Designing a minibinder against a Hoeflea PqqD family protein

The surface covered by the binder lay on a PqqD family protein from Hoeflea, running across several strands and their loops and onto neighbouring helices. The 94-residue minibinder met it with an N-terminal loop, its second helix and its third strand. All structures and effects on binding described here came from computation rather than experiment.

Target sequence: MTLDPQSRFKLSDKATFRSVGDNGVILNTATGQIYSCNSTAEAFLRHMDGHRDLGETADAVCGEFDIEREVLLSDLEELLTYLQSEGVLDHIDAEH

Starting binder: NKREAFLDDYNSKKKKATDKDFKELKELAEKQVKDKEYLSAEPLLPENGILLVRLIIDKKKIKDEDLEDIIDIIAKIMKKFPNKAIRITVEFVN

The predicted pose of the binder on its target:
């Protein structure tokens, strides 16, 4: 399972996100499921503005954290795949 | 559970809850739901040092505009106990 670094993502219309100190929380309003995000995941979701691709968002997170880019991208792949499968994150195509 | 692959390990990095913490959680939860007919909160006795609270939402009474209040309440609870392990669950009923 691999993600293109040029992929873009956004929160589903059925999900809402809040920063909580250094961490984050997502509520899936369709299911009632809560996802508690660590500080790295919170930073990624905070930098995910619908315009930056995965690579650009990861670079922004690396600017905040002392983390190897390849380690971060591997962890993000797992996170993003999971959140997509839960219906809380949508992949954005280049088309409008 | 796959979602926990990216979550903080609350048990290994957080302090265990005390009776005082449970009392504070109960007070906060009761305050947050007081004027919201669609919402009740059930603070549960801590298990293995983890604070527990179940938020119960009545689907017949809740409006779309109320959903932002729910995540704000969740955020307030998490902020109140930044160094304690806490588990919040949401259950939609009716």
């Amino acid at each position: 399972m691999t993600l293109d670094p040029q992929s873009r993502f956004k929160l589903s219309d059925k999900a809402t996100f809040r920063s909580v100190g250094d961490n984050g929380v997502i509520l899936n309003t369709a299911t009632g499921q809560i996802y508690s995000c660590n500080s790295t995941a919170e930073a990624f979701l905070r930098h995910m503005d619908g315009h930056r691709d995965l690579g650009e968002t990861a670079d922004a997170v690396c600017g905040e954290f002392d983390i190897e880019r390849e380690v971060l991208l591997s962890d993000l792949e797992e996170l993003l795949t999971y959140l997509q499968s839960e219906g809380v994150l949508d992949h954005i195509d280049a088309e409008h | 559970n796959k979602r926990e692959a990216f979550l903080d390990d609350y048990n290994s990095k957080k302090k265990k809850a005390t009776d005082k913490d449970f009392k504070e959680l109960k007070e906060l939860a009761e305050k947050q739901v007081k004027d919201k007919e669609y919402l009740s909160a059930e603070p549960l006795l801590p298990e293995n040092g983890i604070l527990l609270v179940r938020l119960i939402i009545d689907k017949k009474k809740i409006k779309d505009e109320d959903l932002e209040d729910i995540i704000d309440i969740i955020a307030k609870i998490m902020k109140k106990f930044p160094n304690k392990a806490i588990r919040i669950t949401v259950e939609f009923v009716n």

Each step made substitutions in the binder and was compared with the running best, which stayed in place unless the variant beat it.

Step 1 made F92S in the third strand, and computed binding went down. Phe92 had rested against target Thr31 and Gly32, whereas the serine variant could not be placed reliably. A small polar side chain probably left too little surface to cover this loop.

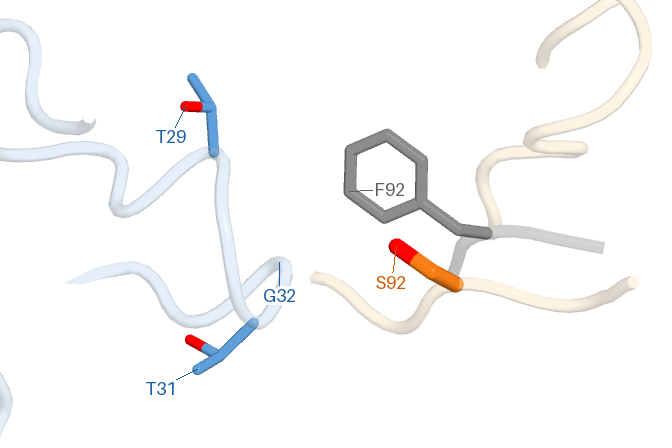
F92S near target Thr29, Thr31 and Gly32, with the old side chain gray, the new one orange and target residues blue, as in every close-up. Dashes in these pictures mark polar contacts in a single prediction; a bond that most other predictions lack is treated as absent in the text.

Step 2, R3F in the N-terminal loop, left predicted binding about level. Arg3 had hydrogen-bonded to the target's Ile34 backbone and touched its Tyr35 and Tyr82. Phenylalanine lay against target Glu78, Leu79 and Tyr82 instead, while binder Tyr10 reached target Asn23, apparently an even trade.

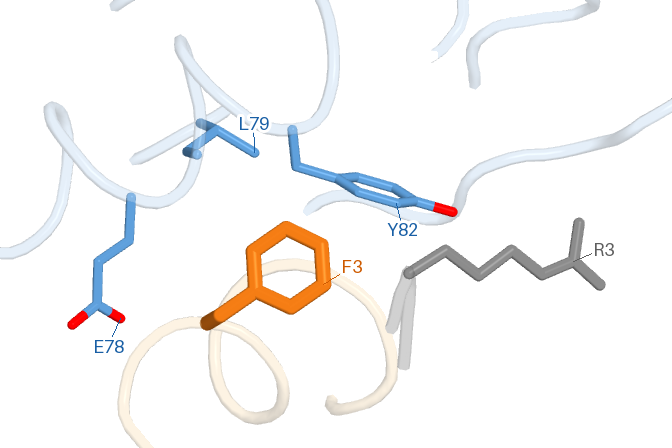
R3F beside target Glu78, Leu79 and Tyr82, with the old binder overlaid on the new pose.

In step 3, I71T in the second helix was predicted to boost binding greatly, and it became the running best. Isoleucine had packed against target Thr16, Arg18 and Val25. Threonine gave up Val25 but added a hydrogen bond to Thr16, and binder Glu68 and Asp72 gained packing against Arg18. Its smaller size and hydroxyl probably let the helix settle onto this polar part of the strand.

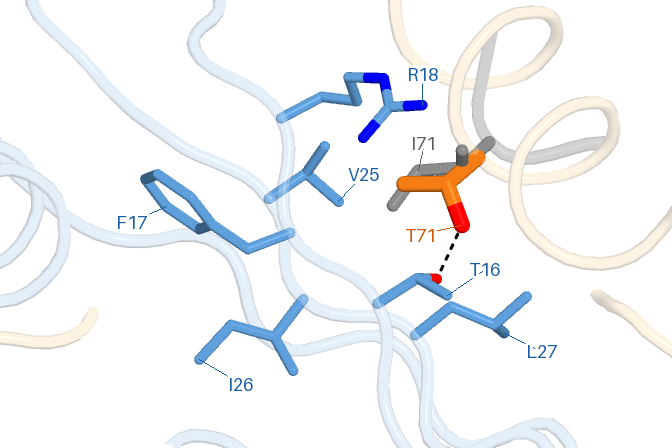
I71T among target Thr16, Phe17, Arg18, Val25 and Leu27.

Step 4 combined I70Y and I74K, and ranked far worse. Both helix isoleucines had touched target Leu27, with Ile74 also reaching target Ile34. No dependable pose emerged for the variant. A bulky ring or a buried charge could each disturb such a hydrophobic patch.

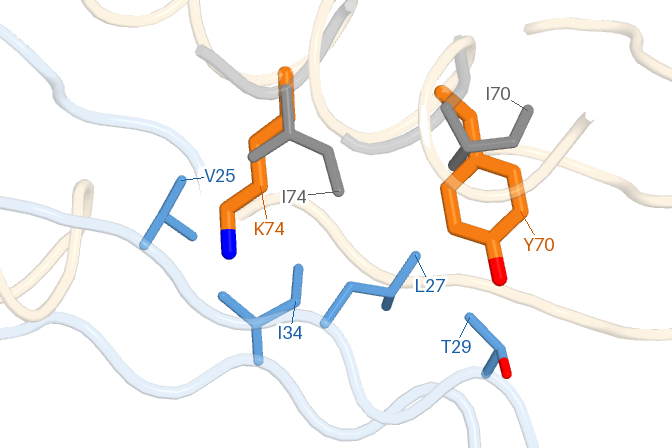
I70Y and I74K near target Val25, Leu27 and Ile34, overlaid on the earlier pose.

With D72Q and A75V in step 5, computed binding fell sharply and the binder's placement became uncertain. Asp72 had formed a salt bridge with target Arg18, which neutral glutamine cannot do. Binder Ala75 had only grazed target Arg18, Ser19 and Val20, and branched valine may have crowded that space.

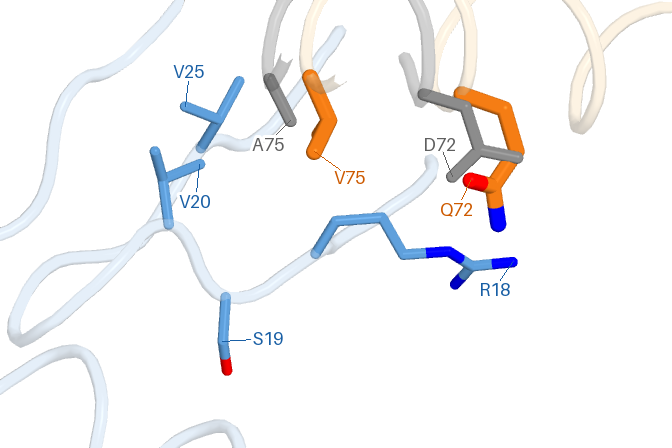
D72Q and A75V facing target Arg18, Ser19, Val20 and Val25.

Step 6 paired F6S with V90L and was expected to give a much weaker binder. Phe6 had nestled among target Thr40, Ala41, Asp75, Leu76 and Leu79, its backbone bonded to target Asn38. Val90 had covered target Leu27 and Gly32. The variant had no trustworthy pose; losing the ring from its hydrophobic pocket was a plausible cause, although the longer leucine may have contributed.

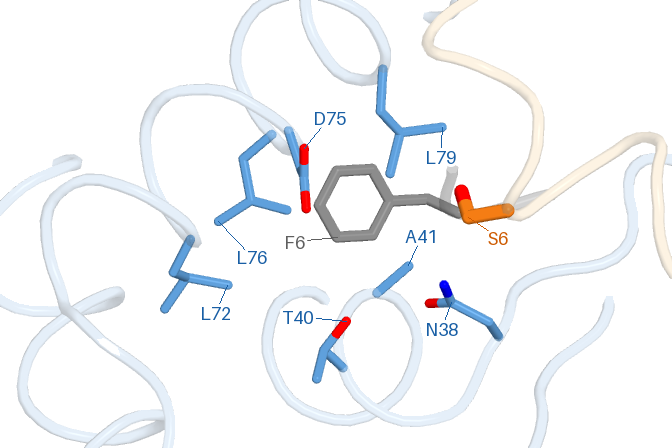
F6S among target Asn38, Thr40, Ala41, Asp75, Leu76 and Leu79.

Step 7, Y10F with I88A, was predicted to diminish binding. Phenylalanine kept the loop tyrosine's contact with target Ser36 and added Asn23. In the third strand, however, alanine scarcely reached target Ile34, where Ile88 had packed. Binder Ile74 also lost target Leu27 and binder Met78 lost target Val25, suggesting a looser hydrophobic centre.

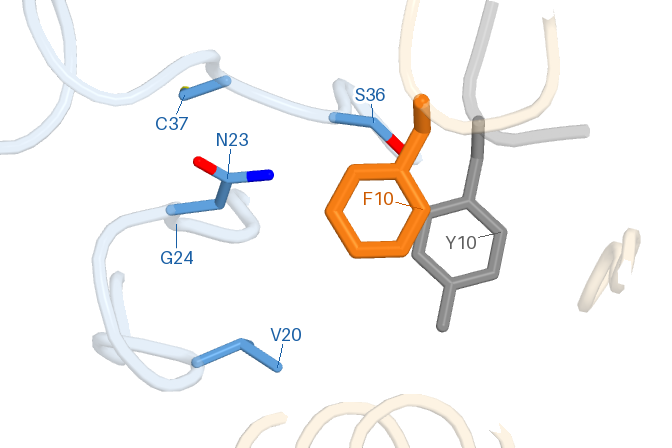
Y10F near target Val20, Asn23 and Ser36.

Y10A and T71I, in step 8, ranked far worse. Alanine lost Tyr10's contact with target Ser36. Restoring isoleucine removed the hydrogen bond to target Thr16 and the extra packing by binder Glu68 and Asp72. This mirrored step 3, so the reversal probably explained much of the drop.

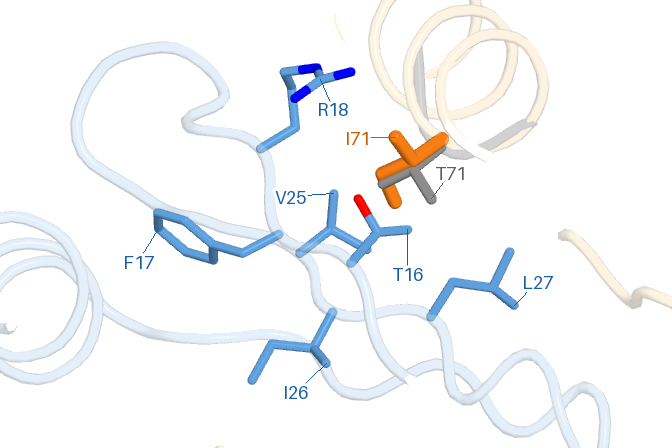
T71I among target Thr16, Phe17, Arg18, Val25 and Leu27.

Step 9 tried F92L, which was expected to hurt binding. Phenylalanine had spanned target Thr29, Thr31 and Gly32, while leucine touched Ala30 and Thr31. Hydrophobicity alone seemed insufficient here, perhaps because a flat ring fitted better against the exposed glycine backbone.

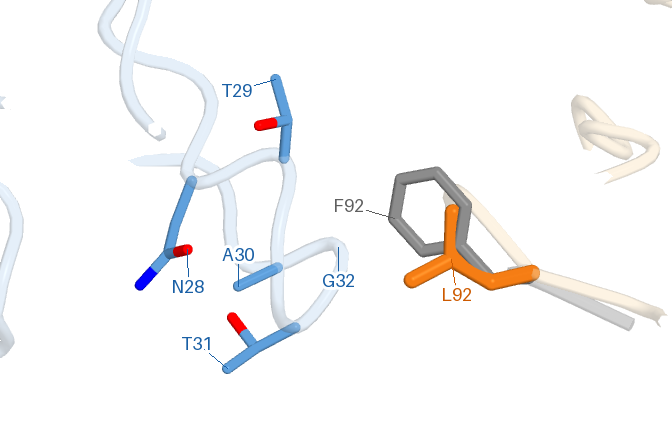
F92L beside target Thr29, Ala30, Thr31 and Gly32.

Computed binding also went down with L7V and K79V in step 10. Leu7 in the loop had reached target Cys37, Leu79 and Tyr82, but the shorter valine met only target Tyr35. At binder position 79 in the helix, valine kept lysine's contact with target Val20, making the loop change the likelier cause.

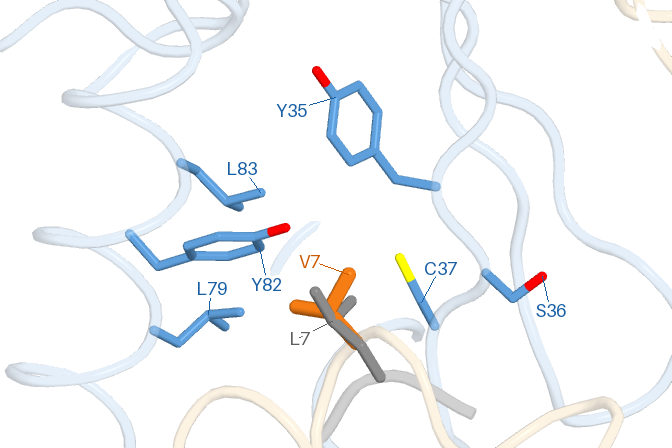
L7V near target Tyr35, Cys37, Leu79 and Tyr82.

Step 11 introduced I74F and F92W, and ranked worse. Phe74 kept target Leu27 but exchanged Ile34 for Thr16, and Trp92 made no lasting contact with the loop that phenylalanine had covered. The binder shifted, bringing its Tyr10 onto target Val25 and Ile34 while its Leu67 left target Thr29. The larger rings may not have fitted the earlier arrangement.

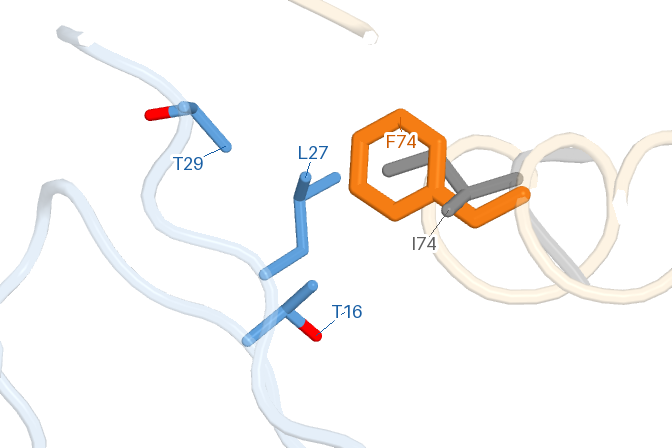
I74F near target Thr16, Leu27 and Thr29, with the old binder overlaid on the new pose.

In step 12, A75I was predicted to diminish binding severely and gave no convincing pose. Alanine's light touch on target Arg18, Ser19 and Val20 might have suggested a gap to fill. Together with step 5, this result pointed instead to a close approach of helix and strand, with little room for a branched side chain.

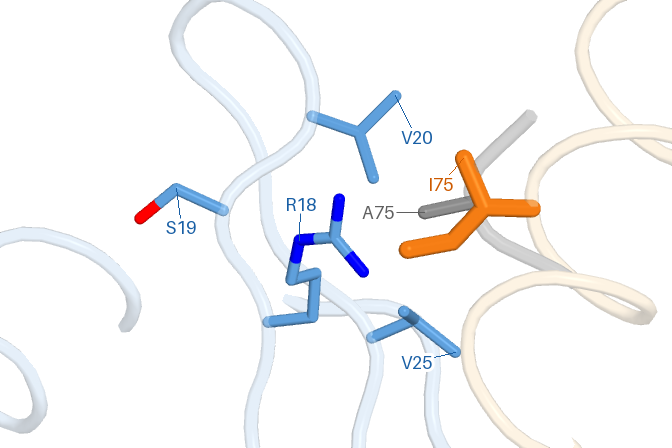
A75I facing target Arg18, Ser19, Val20 and Val25.

Step 13, D72S, was expected to yield a weaker binder. Serine still hydrogen-bonded to target Arg18, but aspartate's salt bridge and packing were gone. A neutral hydroxyl was apparently a poorer partner for arginine than a carboxylate.

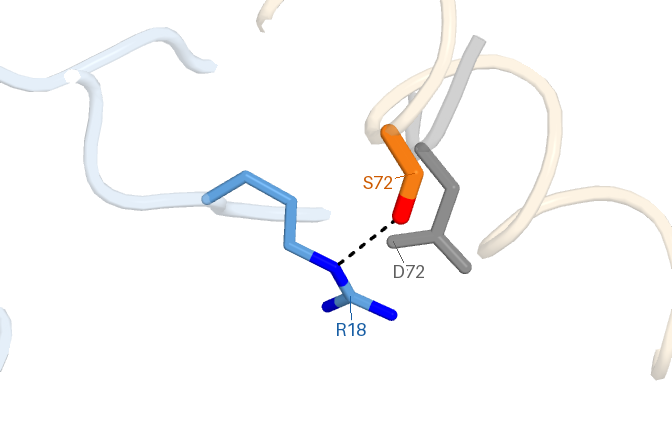
D72S beside target Arg18.

Step 14 brought A5K and L67W; computed binding went up, and both joined the running best. Lys5 kept the loop's backbone hydrogen bond to target Asn38 and added a salt bridge with target Asp75. In the helix, Trp67 retained leucine's contact with target Thr29 and extended onto hydrophobic Leu27. Either gain could have mattered, as neither substitution was tested alone.

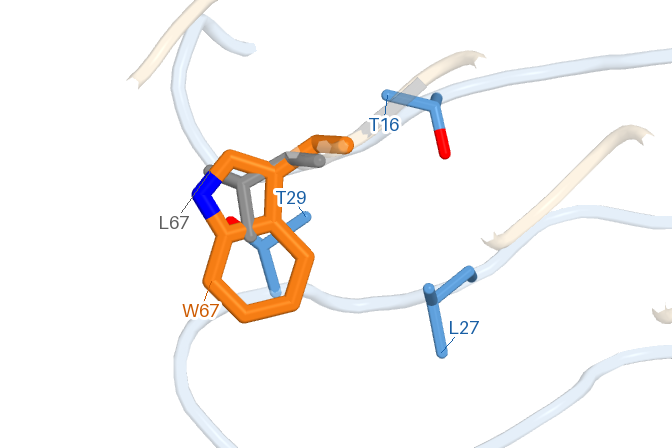
L67W near target Thr16, Leu27 and Thr29.

R3N and D8I, in step 15, ranked better and were both carried forward. Asn3 touched target Leu79, where arginine had most recently touched Tyr82. Ile8 preserved the backbone hydrogen bond with target Ser36 and widened aspartate's packing on Asn38 to include Ser36 and Cys37. An uncharged, branched side chain plausibly suited this strand-like pairing, though its share of the gain was not isolated.

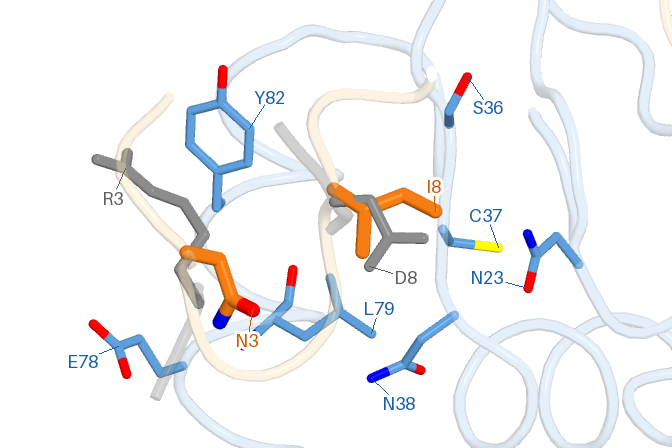
R3N and D8I near target Ser36, Cys37, Asn38, Leu79 and Tyr82.

Step 16 made K2L and A85R, which were predicted to hurt binding. Lys2 had only brushed target Glu78 and Tyr82; leucine packed on both and on target Leu79, which binder Asn3 no longer touched. Loop position 85 stayed clear of the target with either residue. The contacts did not explain the decline.

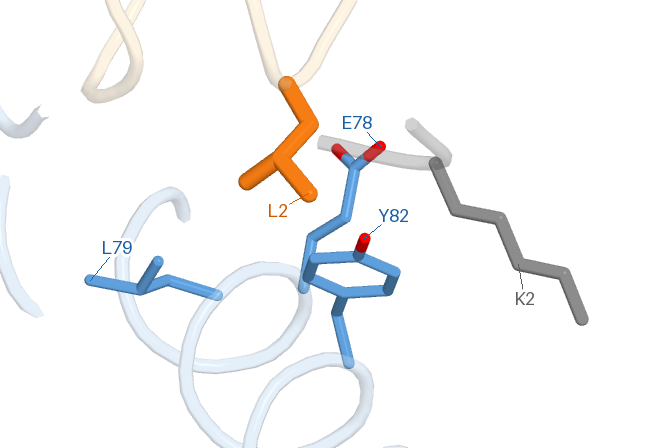
K2L beside target Glu78, Leu79 and Tyr82, with the old binder overlaid on the new pose.

With K2P and I88V in step 17, computed binding hardly moved, and neither was kept. Proline packed on target Tyr82, while binder Leu7 lost target Cys37 and binder Tyr10 gained target Val20. Valine maintained isoleucine's packing on target Ile34, which alanine had largely lost in step 7.

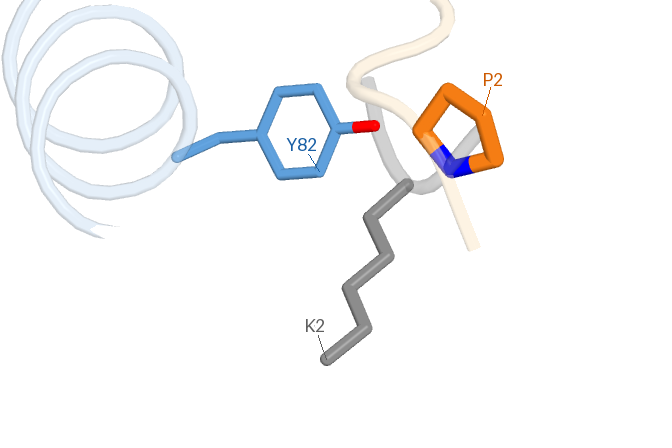
K2P beside target Tyr82.

Step 18, E68I with K79R, ranked about the same and was not adopted. Isoleucine replaced glutamate's salt bridge to target Arg18 with packing on Thr16 and Arg18. Arginine kept lysine's hydrogen bond to the target's Ser19 backbone but lost Val20. The Glu68 salt bridge thus seemed easier to replace than that of Asp72.

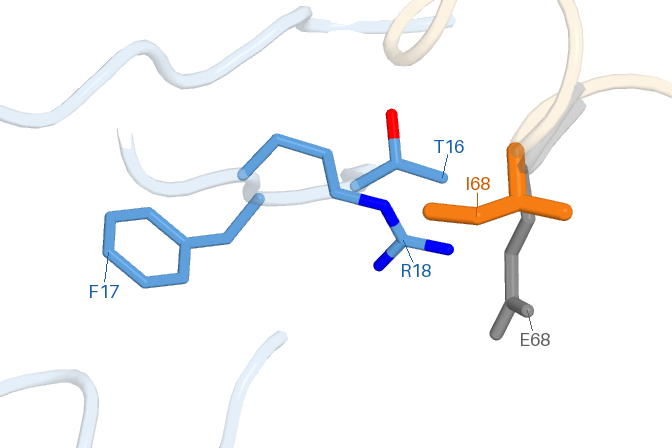
E68I near target Thr16, Phe17 and Arg18.

The best design overall was the one from step 15, carrying R3N, A5K, D8I, L67W and I71T. It ranked far better than the start, and its interface was modelled with confidence.

Final binder: NKNEKFLIDYNSKKKKATDKDFKELKELAEKQVKDKEYLSAEPLLPENGILLVRLIIDKKKIKDEDWEDITDIIAKIMKKFPNKAIRITVEFVN

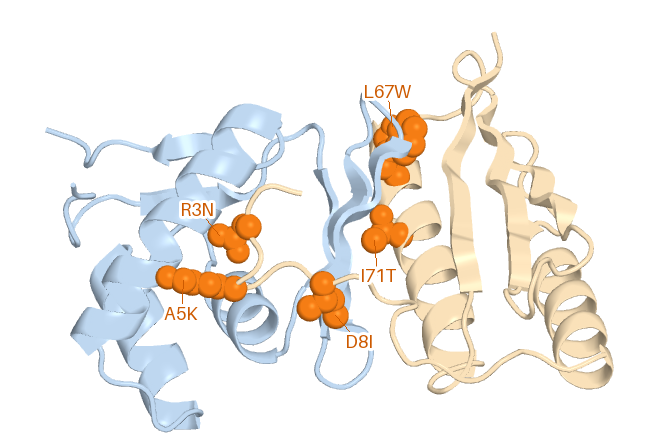
The final complex, with the target pale blue, the binder pale orange and side chains that differ from the start as orange spheres.

Along the target's Thr16 to Val20 strand, the predictions favored a close-fitting binder helix: threonine at position 71 to hydrogen-bond with Thr16, aspartate at 72 to pair with Arg18, and a small alanine at 75. Over target Val25, Leu27 and Ile34 they favored hydrophobic cover from binder Ile70, Ile74, Met78, Val90 and isoleucine or valine at 88, with Trp67 at the edge and Phe92 on the target's Ala30 to Gly32 loop.

In the N-terminal loop, the preferred design bonded through its backbone to target Ser36 and Asn38, set Phe6 and Leu7 against the helical patch around target Leu79, laid Ile8 along target Cys37 and offered Lys5 to target Asp75. Much of this support came from paired substitutions. The changes to avoid, on these predictions, were bulk at binder position 75, isoleucine at 71, loss of charge at 72 and a smaller residue at 92, and less certainly shrinking 6 or 7, alanine at 88, or large rings or charge at 70 and 74.